# Reading a Nanobody Interface, Swap by Swap

The target is a Fido domain-containing protein from Burkholderiales. Structures and binding outcomes here are all computed by a prediction model, and none has been measured in a laboratory.

Target sequence: MNLFCVEPDALLLLHEESLGEQGANSGPCDDALLEAALSHPLHLAVARPVDIADVAAAYACGILRYRPFAVGNERVALLAMGLFLYLNDWRLEAPPQEAADVIWQTSAAILDEPGLANWVRSYL

Starting nanobody, numbered sequentially along the chain: QVQLVESGGGLVQPGGSLRLSCAASGSTFIPLYMGWYRQAPGKQRELVAHISLRGKTTYADSVKGRFTISRDNAKNTVYLQMNSLKPEDTAVYYCNERGVRLDPENFFGFKAYDSWGQGTQVTVSS

Predicted starting complex, target first:
Amino acid sequence: MNLFCVEPDALLLLHEESLGEQGANSGPCDDALLEAALSHPLHLAVARPVDIADVAAAYACGILRYRPFAVGNERVALLAMGLFLYLNDWRLEAPPQEAADVIWQTSAAILDEPGLANWVRSYL
Amino acid sequence: QVQLVESGGGLVQPGGSLRLSCAASGSTFIPLYMGWYRQAPGKQRELVAHISLRGKTTYADSVKGRFTISRDNAKNTVYLQMNSLKPEDTAVYYCNERGVRLDPENFFGFKAYDSWGQGTQVTVSS
């Protein structure tokens, strides 16, 4: 598979920037949980044929499942999904409220990982 | 905005070496990937190599074992060491950066920026 991957370093930097100077006091990232979260999309791609939407959803769901950050895991899940799509030459354009809603629904287990993948696919 | 400036191209004999460098300036973006592409006359632009923020490298099959990409994050610079050059390596070489920054008004909360240099000519001829 010749896909660009989202690296933990990118998420750490963006997450720290999103919290500003006060974010340094908001609690640490659990590096082991972050690595586990980012392993999920890689394991999925090895296990069966997947498309770009499946992998994008797996990035978000990995973060939401393992919750490696003290705060802002939903924001990081959205960032990870979007970064993966951008890095692989997809420009997903959806209403901003819709993206927030689907991440919230996924975090609350109302929407499952295949459901999130179908949402991504509908905008590809 | 990000400006990418390539240097190090030139004329070299087969079997020779060149080192390309590309400095990025003016960026508030996180450079997720930096890389080199090339375009020979009459051909499409093709990937030569890219390197991620944490240093993971990918090479085109045609250059594996001969070219080495590296980056200096402190100087915001990417390098391409080209050894054992062949006439088929003749092309204009372009530096590329795939960068992002936070943007709360954007759909995913970030703004992406694909930047390209103007290119540097590499000619391998006897």
């Amino acid at each position: 598979m010749n896909l660009f991957c989202v690296e933990p370093d990118a998420l750490l930097l963006l997450h720290e920037e999103s919290l500003g100077e006060q974010g340094a006091n908001s609690g640490p990232c659990d590096d082991a949980l972050l690595e586990a979260a980012l392993s999920h999309p890689l394991h999925l791609a090895v296990a069966r044929p997947v498309d770009i939407a499946d992998v994008a959803a797996a990035y978000a769901c990995g973060i939401l499942r393992y919750r490696p950050f003290a705060v802002g895991n939903e924001r990081v899940a959205l960032l990870a999904m979007g970064l993966f799509l951008y890095l692989n030459d997809w420009r997903l354009e959806a209403p901003p409220q819709e993206a927030a809603d689907v991440i919230w629904q996924t975090s609350a287990a109302i929407l499952d990982e295949p459901g999130l993948a179908n949402w991504v696919r509908s905008y590809l | 905005q990000v400006q990418l400036v390539e240097s190090g191209g030139g004329l070299v004999q087969p079997g020779g070496s060149l080192r390309l460098s590309c400095a990025a300036s003016g960026s508030t973006f996180i450079p997720l990937y930096m890389g080199w592409y090339r375009q020979a006359p009459g051909k499409q632009r093709e990937l030569v190599a890219h390197i991620s923020l944490r240093g993971k490298t990918t090479y085109a099959d045609s250059v594996k074992g001969r070219f080495t990409i590296s980056r200096d994050n402190a100087k915001n610079t990417v390098y391409l060491q080209m050894n054992s050059l062949k006439p088929e390596d003749t092309a204009v070489y372009y530096c590329n950066e795939r960068g992002v920054r936070l943007d709360p008004e954007n759909f995913f909360g970030f703004k992406a920026y694909d930047s390209w240099g103007q290119g540097t000519q590499v000619t391998v001829s006897s």

## Lys56Arg/Val100Ile/Phe108Tyr/Asp114Arg

What happens when one CDR2 swap, Lys56Arg, joins three in CDR3: Val100Ile, Phe108Tyr and Asp114Arg? The mutant is predicted to be tolerated, ranking level with the starting design, which remains the incumbent. Arg56 gains a salt bridge with target Glu7, and Arg114 trades a hydrogen bond to Tyr86 for a salt bridge with Asp89. Meanwhile Ile100 keeps Leu14 but loses Leu83 and Tyr86, and Tyr108 keeps Leu78 but gives up Leu85 and Leu92. The new charge pairs may offset the lost nonpolar contact.

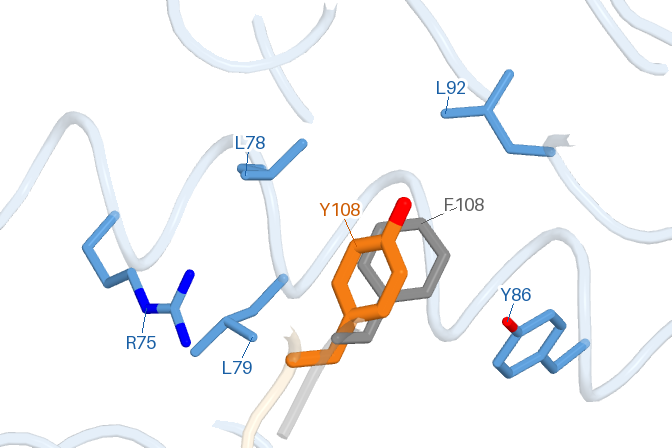
Phe108Tyr with the old side chain in gray, the new one in orange and target residues Arg75, Leu78, Leu79, Tyr86 and Leu92 in blue. Here and below, any dashes link polar atoms that lie close in one sampled model; the discussion ignores those that don't recur across predictions.

## Leu53His/Phe110Asp

Can CDR2 accept Leu53His while CDR3 takes Phe110Asp? Together they are predicted to be severely damaging, and the incumbent stays. Leu53 had rested against target Asp9, and Phe110 against Leu79, Gly82, Leu83 and Tyr86. For the mutant, the model settles on no reliable placement of either new side chain. A charged aspartate probably suits that mostly nonpolar patch poorly, though the pair cannot be separated.

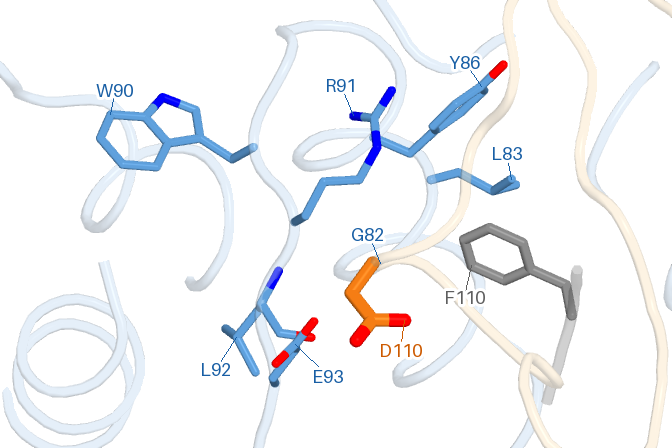
Phe110Asp, with the mutant laid onto the earlier design's pose, near target residues Gly82, Leu83, Tyr86, Trp90, Arg91, Leu92 and Glu93.

## Tyr33His/Leu102Tyr

What if CDR1 loses a tyrosine through Tyr33His and CDR3 gains one through Leu102Tyr? The modelled interface improves, and this mutant becomes the incumbent. His33 still touches target Phe4 and Leu87 but drops the hydrogen bond to the backbone of Cys5. Tyr102 leaves Leu14 and Leu79, keeps Glu17 and Ser18, adds Arg75, and makes a hydrogen bond to Glu17 through its own backbone. A tyrosine, both aromatic and polar, plausibly fits these polar neighbors better than leucine, but the swaps were not tested apart.

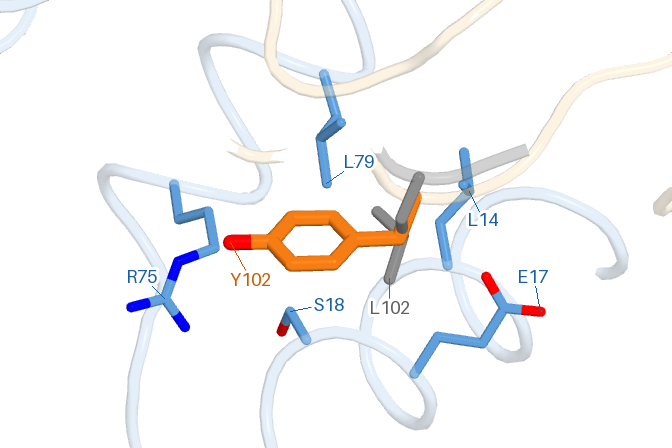
Leu102Tyr beside target residues Leu14, Glu17, Ser18, Arg75 and Leu79.

## Thr58Tyr

Does a much larger side chain help at position 58 in CDR2, where Thr58Tyr is the only swap? It is predicted to be advantageous, and the mutant takes over as the incumbent. Thr58 made only glancing contact with target Asn2 and Phe4. Tyr58 lies against Phe4 and its side chain hydrogen-bonds to the backbone of Cys5. The likely gain is an aromatic surface for Phe4 plus a polar group for the backbone.

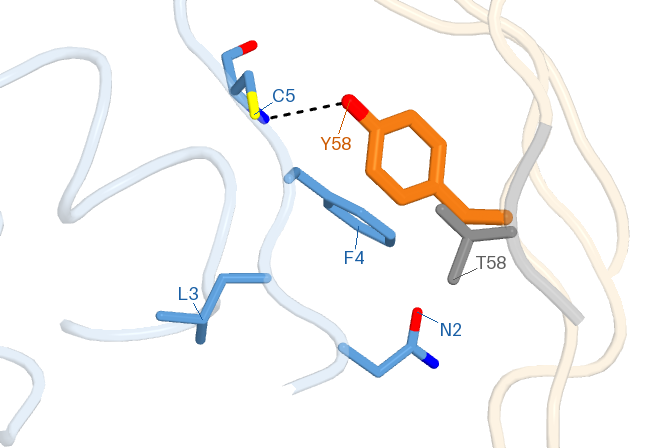
Thr58Tyr beside target residues Asn2, Leu3, Phe4 and Cys5.

## Arg98Tyr

Could the aromatic ring of Arg98Tyr stand in for a positive charge in CDR3? This single swap is predicted to be heavily damaging, so the incumbent holds. Arg98 had a salt bridge with target Asp89, a hydrogen bond to the backbone of Leu87 and contact with Tyr86, despite sitting near the like-charged Arg91. Tyr98 merely brushes Tyr86. Neutral tyrosine cannot replace the charge pairing, which probably accounts for much of the drop.

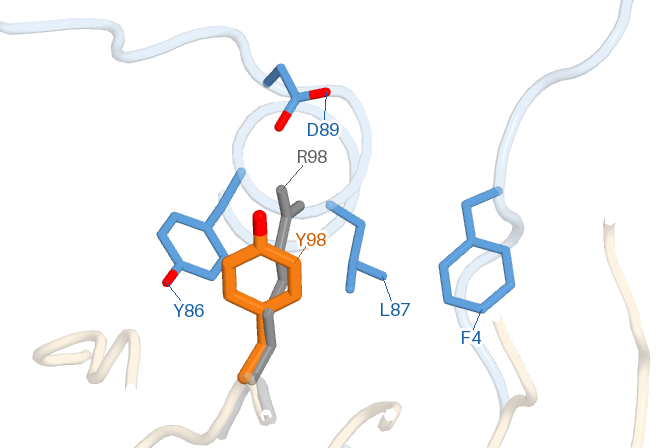
Arg98Tyr beside target residues Phe4, Tyr86, Leu87 and Asp89.

## Gly99Asp/Ala112Ser

How does CDR3 respond to two small changes toward polarity, Gly99Asp and Ala112Ser? The mutant ranks lower, and the incumbent is kept. Yet both positions look much as before: residue 99 still grazes target Tyr86, and residue 112 still rests on it. Elsewhere, Tyr58 loses its hydrogen bond to the backbone of Cys5 while Ile30 gains contact with Glu17. These contacts do not clearly explain the result, nor show which swap matters more.

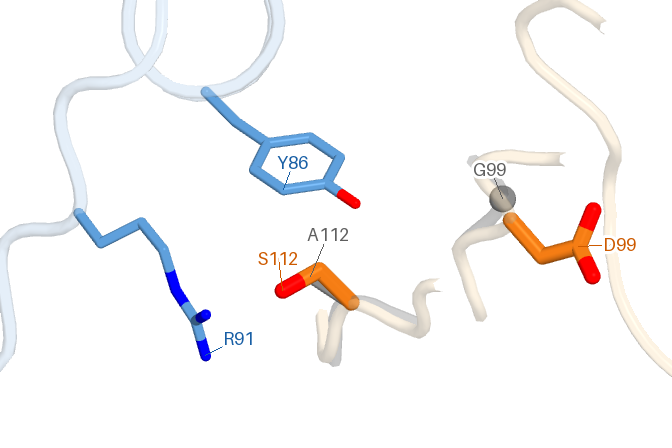
Gly99Asp and Ala112Ser beside target residues Tyr86 and Arg91.

## Ile30Glu/Phe107Trp

What follows from putting a negative charge in CDR1 with Ile30Glu and a bigger aromatic in CDR3 with Phe107Trp? The modelled interface deteriorates badly, leaving the incumbent in place. Ile30 had touched target Ala10, Leu13 and Leu14; Glu30 keeps only Leu13 and sits near the like-charged Glu17. Phe107 had been set against Leu92, Ala94, Ala99 and Trp119, whereas Trp107 has only light contact with Leu92, Ala94 and Pro96. Repulsion at Glu17 may contribute, but both positions lose contact.

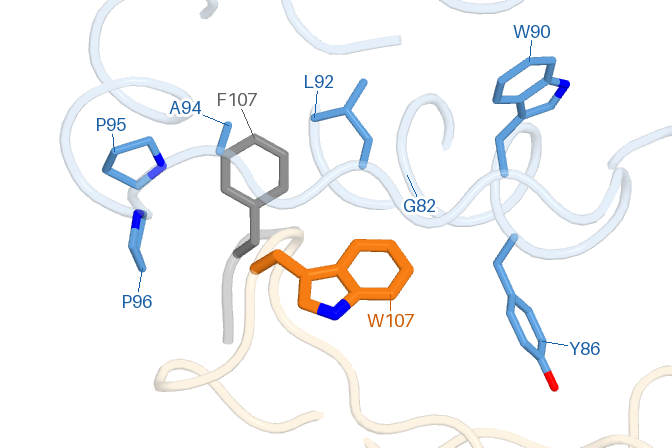
Phe107Trp beside target residues Gly82, Tyr86, Trp90, Leu92, Ala94, Pro95 and Pro96.

## Tyr102Asn

Is a polar group enough at CDR3 position 102, or does the ring matter too, as Tyr102Asn asks? The swap is predicted to be damaging, and the incumbent survives. Asn102 retains contact with target Glu17 and Ser18 and the hydrogen bond to Arg75. It loses the packing against Arg75 and the hydrogen bond from its own backbone to Glu17. Asparagine is smaller and not aromatic, so it probably covers this patch less well.

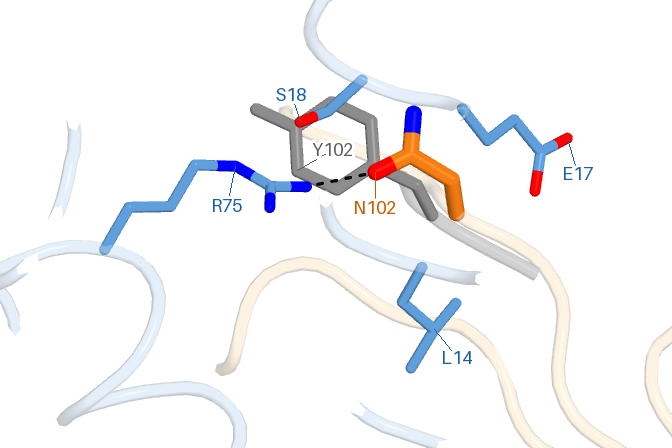
Tyr102Asn beside target residues Leu14, Glu17, Ser18 and Arg75.

## Tyr58Asn/Phe108Tyr

What does the interface make of Tyr58Asn in CDR2 alongside Phe108Tyr in CDR3? This mutant ranks lower, so the incumbent carries on. Asn58 still meets target Phe4 but loses the hydrogen bond to the backbone of Cys5. Tyr108 keeps Leu78, Gly82, Leu85 and Leu92, losing only Met81. Farther off, Arg54 loses its salt bridge with Glu35 and Arg98 its hydrogen bond to the Leu87 backbone. Fewer polar links may explain the decline, with no way to apportion it.

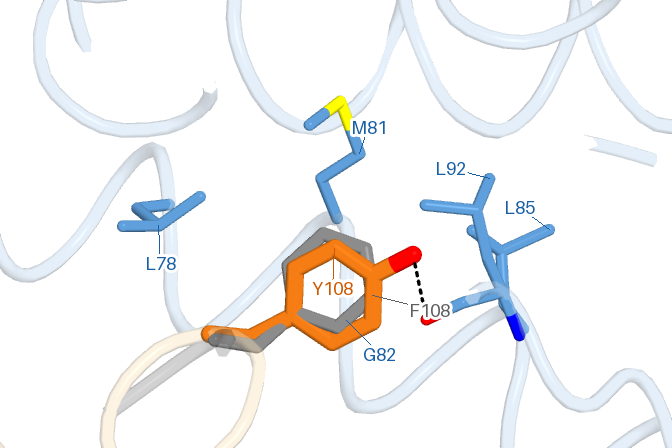
Phe108Tyr beside target residues Leu78, Met81, Gly82, Leu85 and Leu92.

## Ile30Ser/Gly99Ser/Phe107Glu/Phe108Tyr

Can four swaps toward polarity, Ile30Ser in CDR1 with Gly99Ser, Phe107Glu and Phe108Tyr in CDR3, work together? They are predicted to be strongly damaging, and the incumbent is unchanged. Ser30 gains a hydrogen bond to target Glu17 but keeps only Leu13 of its nonpolar partners. Ser99 finds no lasting contact, and Glu107 retreats to Pro96. Tyr108 hydrogen-bonds to the Leu92 backbone while losing Leu78, Met81 and Leu85. The shared loss of nonpolar contact is a reasonable suspect; no single swap can be blamed.

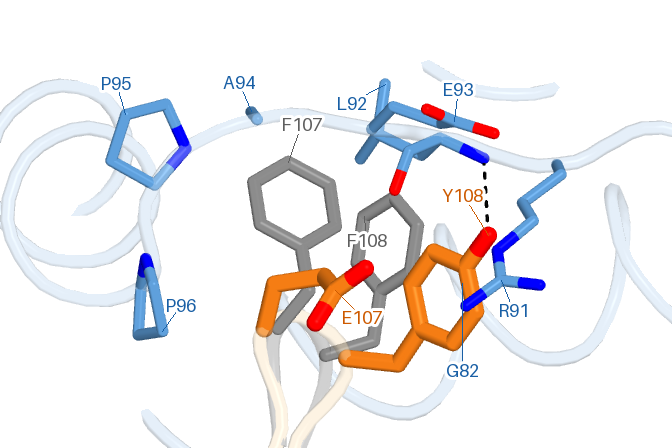
Phe107Glu and Phe108Tyr beside target residues Gly82, Arg91, Leu92, Glu93, Ala94, Pro95 and Pro96.

## Ile30Thr/Phe108Tyr

Does a smaller set, Ile30Thr in CDR1 and Phe108Tyr in CDR3, fare differently? The mutant ranks far lower, and the incumbent stands. Thr30 holds on to target Leu13 but loses Ala10 and Leu14. Tyr108 again hydrogen-bonds to the Leu92 backbone, yet gives up Leu78 and Met81. Asp114 also loses its hydrogen bond to Tyr86 and its salt bridge with Arg91. One added hydrogen bond probably does not repay these losses, whichever swap drives them.

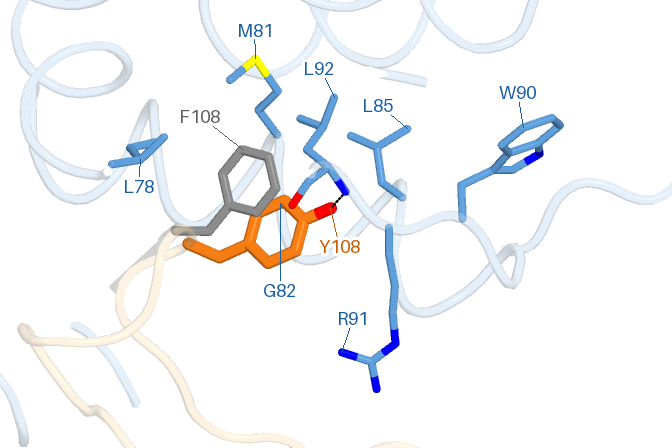
Phe108Tyr beside target residues Leu78, Met81, Gly82, Leu85, Trp90, Arg91 and Leu92.

## Leu53Phe/Tyr58Thr/Phe107Glu/Tyr113Leu

What if CDR2 takes Leu53Phe and Tyr58Thr while CDR3 takes Phe107Glu and Tyr113Leu? The modelled interface improves, making this mutant the new incumbent. Phe53 keeps target Asp9, adds Leu13 and hydrogen-bonds to Glu7 through its own backbone. Thr58 returns to slight contact with Phe4, without the Cys5 bond. Glu107 gives up Leu92, Ala99 and Trp119, but its side chain hydrogen-bonds to the backbone of Ala94. Leu113, like Tyr113, scarcely reaches Tyr86. The larger nonpolar surface of Phe53 may help, but the four swaps share the credit.

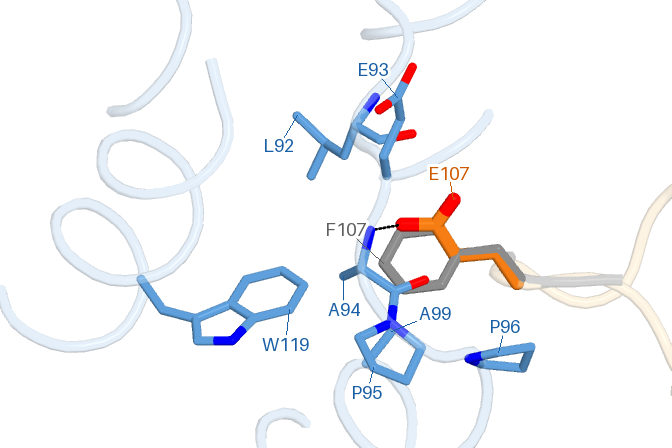
Phe107Glu beside target residues Leu92, Glu93, Ala94, Pro95, Pro96, Ala99 and Trp119.

## Arg98Leu

Can a purely nonpolar side chain serve at CDR3 position 98, with Arg98Leu made alone? It is predicted to be damaging, so the incumbent remains. Leu98 still lies on target Tyr86. Gone are the salt bridge with Asp89 and the hydrogen bonds to the backbones of Tyr86 and Leu87. Leucine has neither charge nor a polar side chain, so it cannot supply what arginine did here, which likely explains the lower rank.

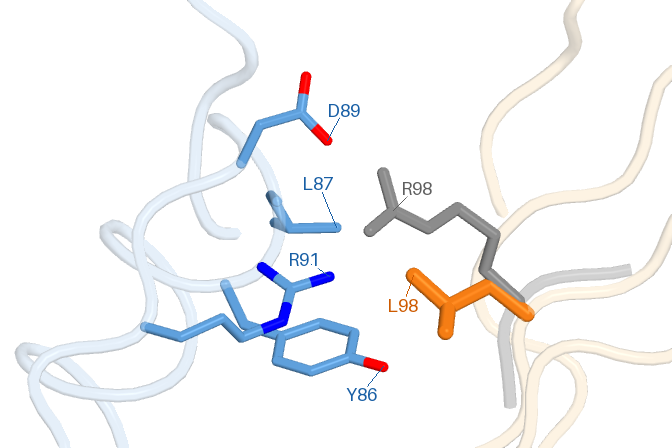
Arg98Leu beside target residues Tyr86, Leu87, Asp89 and Arg91.

## His50Ile/Gly99Phe

How do two swaps toward larger nonpolar character, His50Ile in CDR2 and Gly99Phe in CDR3, affect the design? They are predicted to be severely damaging, and the incumbent persists. Ile50 still contacts target Phe4, just as His50 did, while Phe99 finds no stable partner. In CDR1, Ile30 loses Leu14, Leu32 loses Ala10 and His33 loses Phe4. The contacts show a loosened CDR1 but do not reveal which swap causes it.

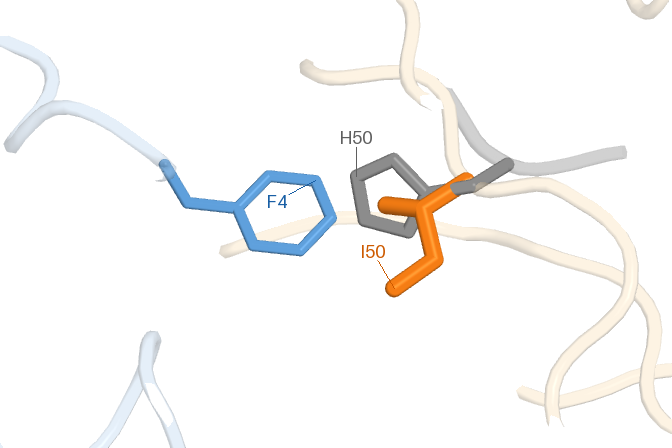
His50Ile beside target residue Phe4.

## Arg98Met/Phe108Trp

Would a long, flexible side chain from Arg98Met and a larger aromatic from Phe108Trp suit CDR3? The modelled interface deteriorates sharply, and the incumbent keeps its place. Met98 touches target Tyr86 and Leu87 but forms neither the salt bridge with Asp89 nor the backbone hydrogen bonds. Trp108 retains Leu78, Met81, Gly82 and Leu85, exchanging Leu92 and Ala99 for Trp119. Loss of the positive charge is a likely contributor; the tryptophan's share is unknown.

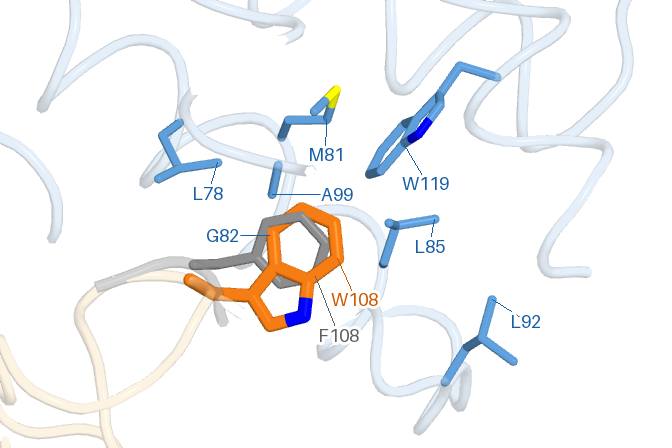
Phe108Trp beside target residues Leu78, Met81, Gly82, Leu85, Leu92, Ala99 and Trp119.

## Lys56Tyr

Does CDR2 position 56 need its positive charge, or will Lys56Tyr do as well? The swap is predicted to be tolerated: the mutant ranks about level, and the incumbent is retained. Both Lys56 and Tyr56 lie at the margin, with only faint contact to target Glu7. So little contact before and after probably explains why the change hardly registers.

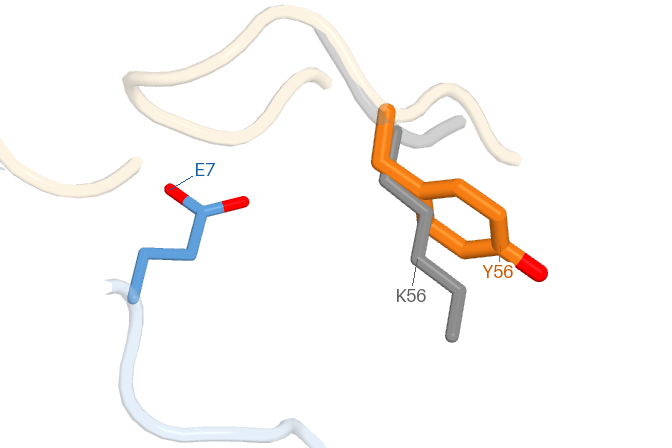
Lys56Tyr beside target residue Glu7.

## Ile30Met/Phe108Tyr

If CDR1 stays nonpolar through Ile30Met, how does it pair with Phe108Tyr in CDR3? The mutant ranks lower, leaving the incumbent as it was. Met30 touches target Asp9, Ala10 and Leu13 but not Leu14. Tyr108 hydrogen-bonds to the Leu92 backbone, yet loses Leu78, Met81, Leu85 and Ala99. Nearby, Glu107 loses its hydrogen bond to the Ala94 backbone. The more polar tyrosine may fit the nonpolar pocket less well, though methionine's effect is not isolated.

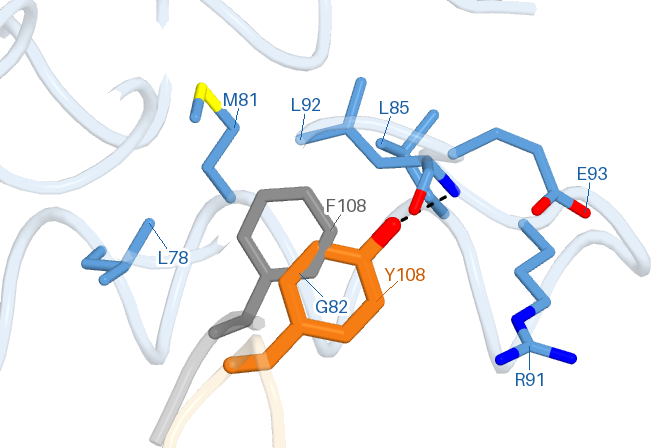
Phe108Tyr beside target residues Leu78, Met81, Gly82, Leu85, Arg91, Leu92 and Glu93.

## Arg101Thr

What does CDR3 lose, or gain, when Arg101Thr removes a positive charge? The swap is predicted to be tolerated, with no clear change in rank, and the incumbent is not replaced. Arg101 had only slight contact with target Leu14 and Glu17. Thr101 forms a hydrogen bond to Glu17. That gain may simply balance the loss of a positive charge near a negative one.

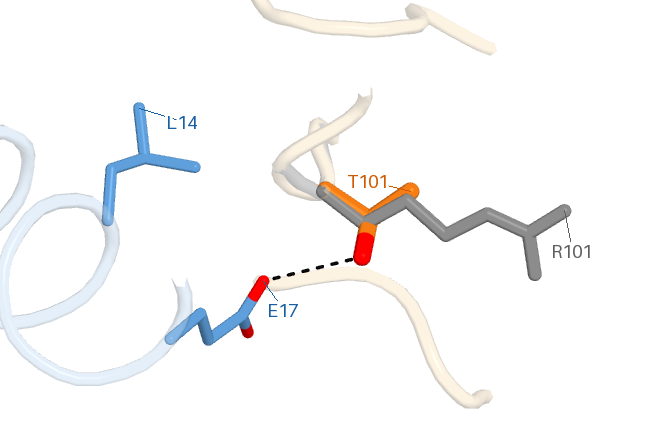
Arg101Thr beside target residues Leu14 and Glu17.

## The final design

The overall best is the Leu53Phe/Tyr58Thr/Phe107Glu/Tyr113Leu mutant, which also carries His33 and Tyr102 from earlier. It is predicted to rank far above the starting design.

Final nanobody: QVQLVESGGGLVQPGGSLRLSCAASGSTFIPLHMGWYRQAPGKQRELVAHISFRGKTTYADSVKGRFTISRDNAKNTVYLQMNSLKPEDTAVYYCNERGVRYDPENEFGFKALDSWGQGTQVTVSS

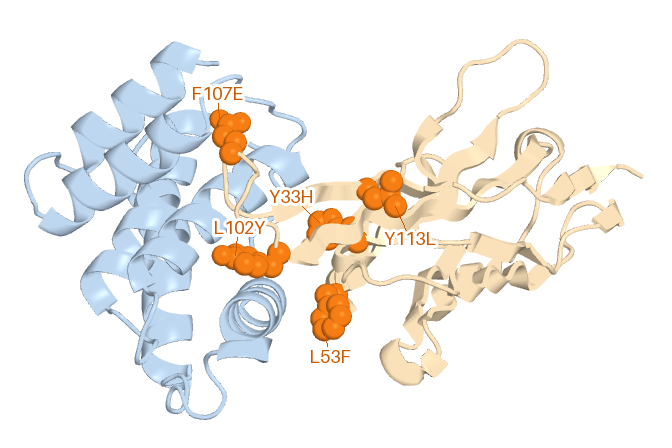
The whole final complex, with the target in pale blue, the binder in pale orange and the side chains that differ from the start as orange spheres.

## What this target wants from a binder

The clearest lesson is at position 98. The predictions favor arginine, which pairs with target Asp89 and reaches the backbones of Tyr86 and Leu87. Tyrosine and leucine each rank lower alone, and methionine does so in company.

At 108, they favor phenylalanine in the pocket of Leu78, Met81, Gly82, Leu85 and Leu92. Tyrosine is at best tolerated in combination, and tryptophan appears only in a losing pair. Phenylalanine at 110 and isoleucine at 30 likewise suit nonpolar surroundings, and replacing them is best avoided, though no swap at either was tested alone.

Position 102 favors tyrosine beside Glu17, Ser18 and Arg75; asparagine alone is worse. Position 53 may welcome phenylalanine near Asp9 and Leu13, but that rests on one combination. Position 58 depends on context: tyrosine helps alone, yet threonine returns in the best design. Position 107 is equally open, since glutamate appears in both a poor mutant and the best one.

Positions 56 and 101, at the edge, tolerate change. Replacing Gly99 has only accompanied losses, so caution is sensible there, without a firm reason.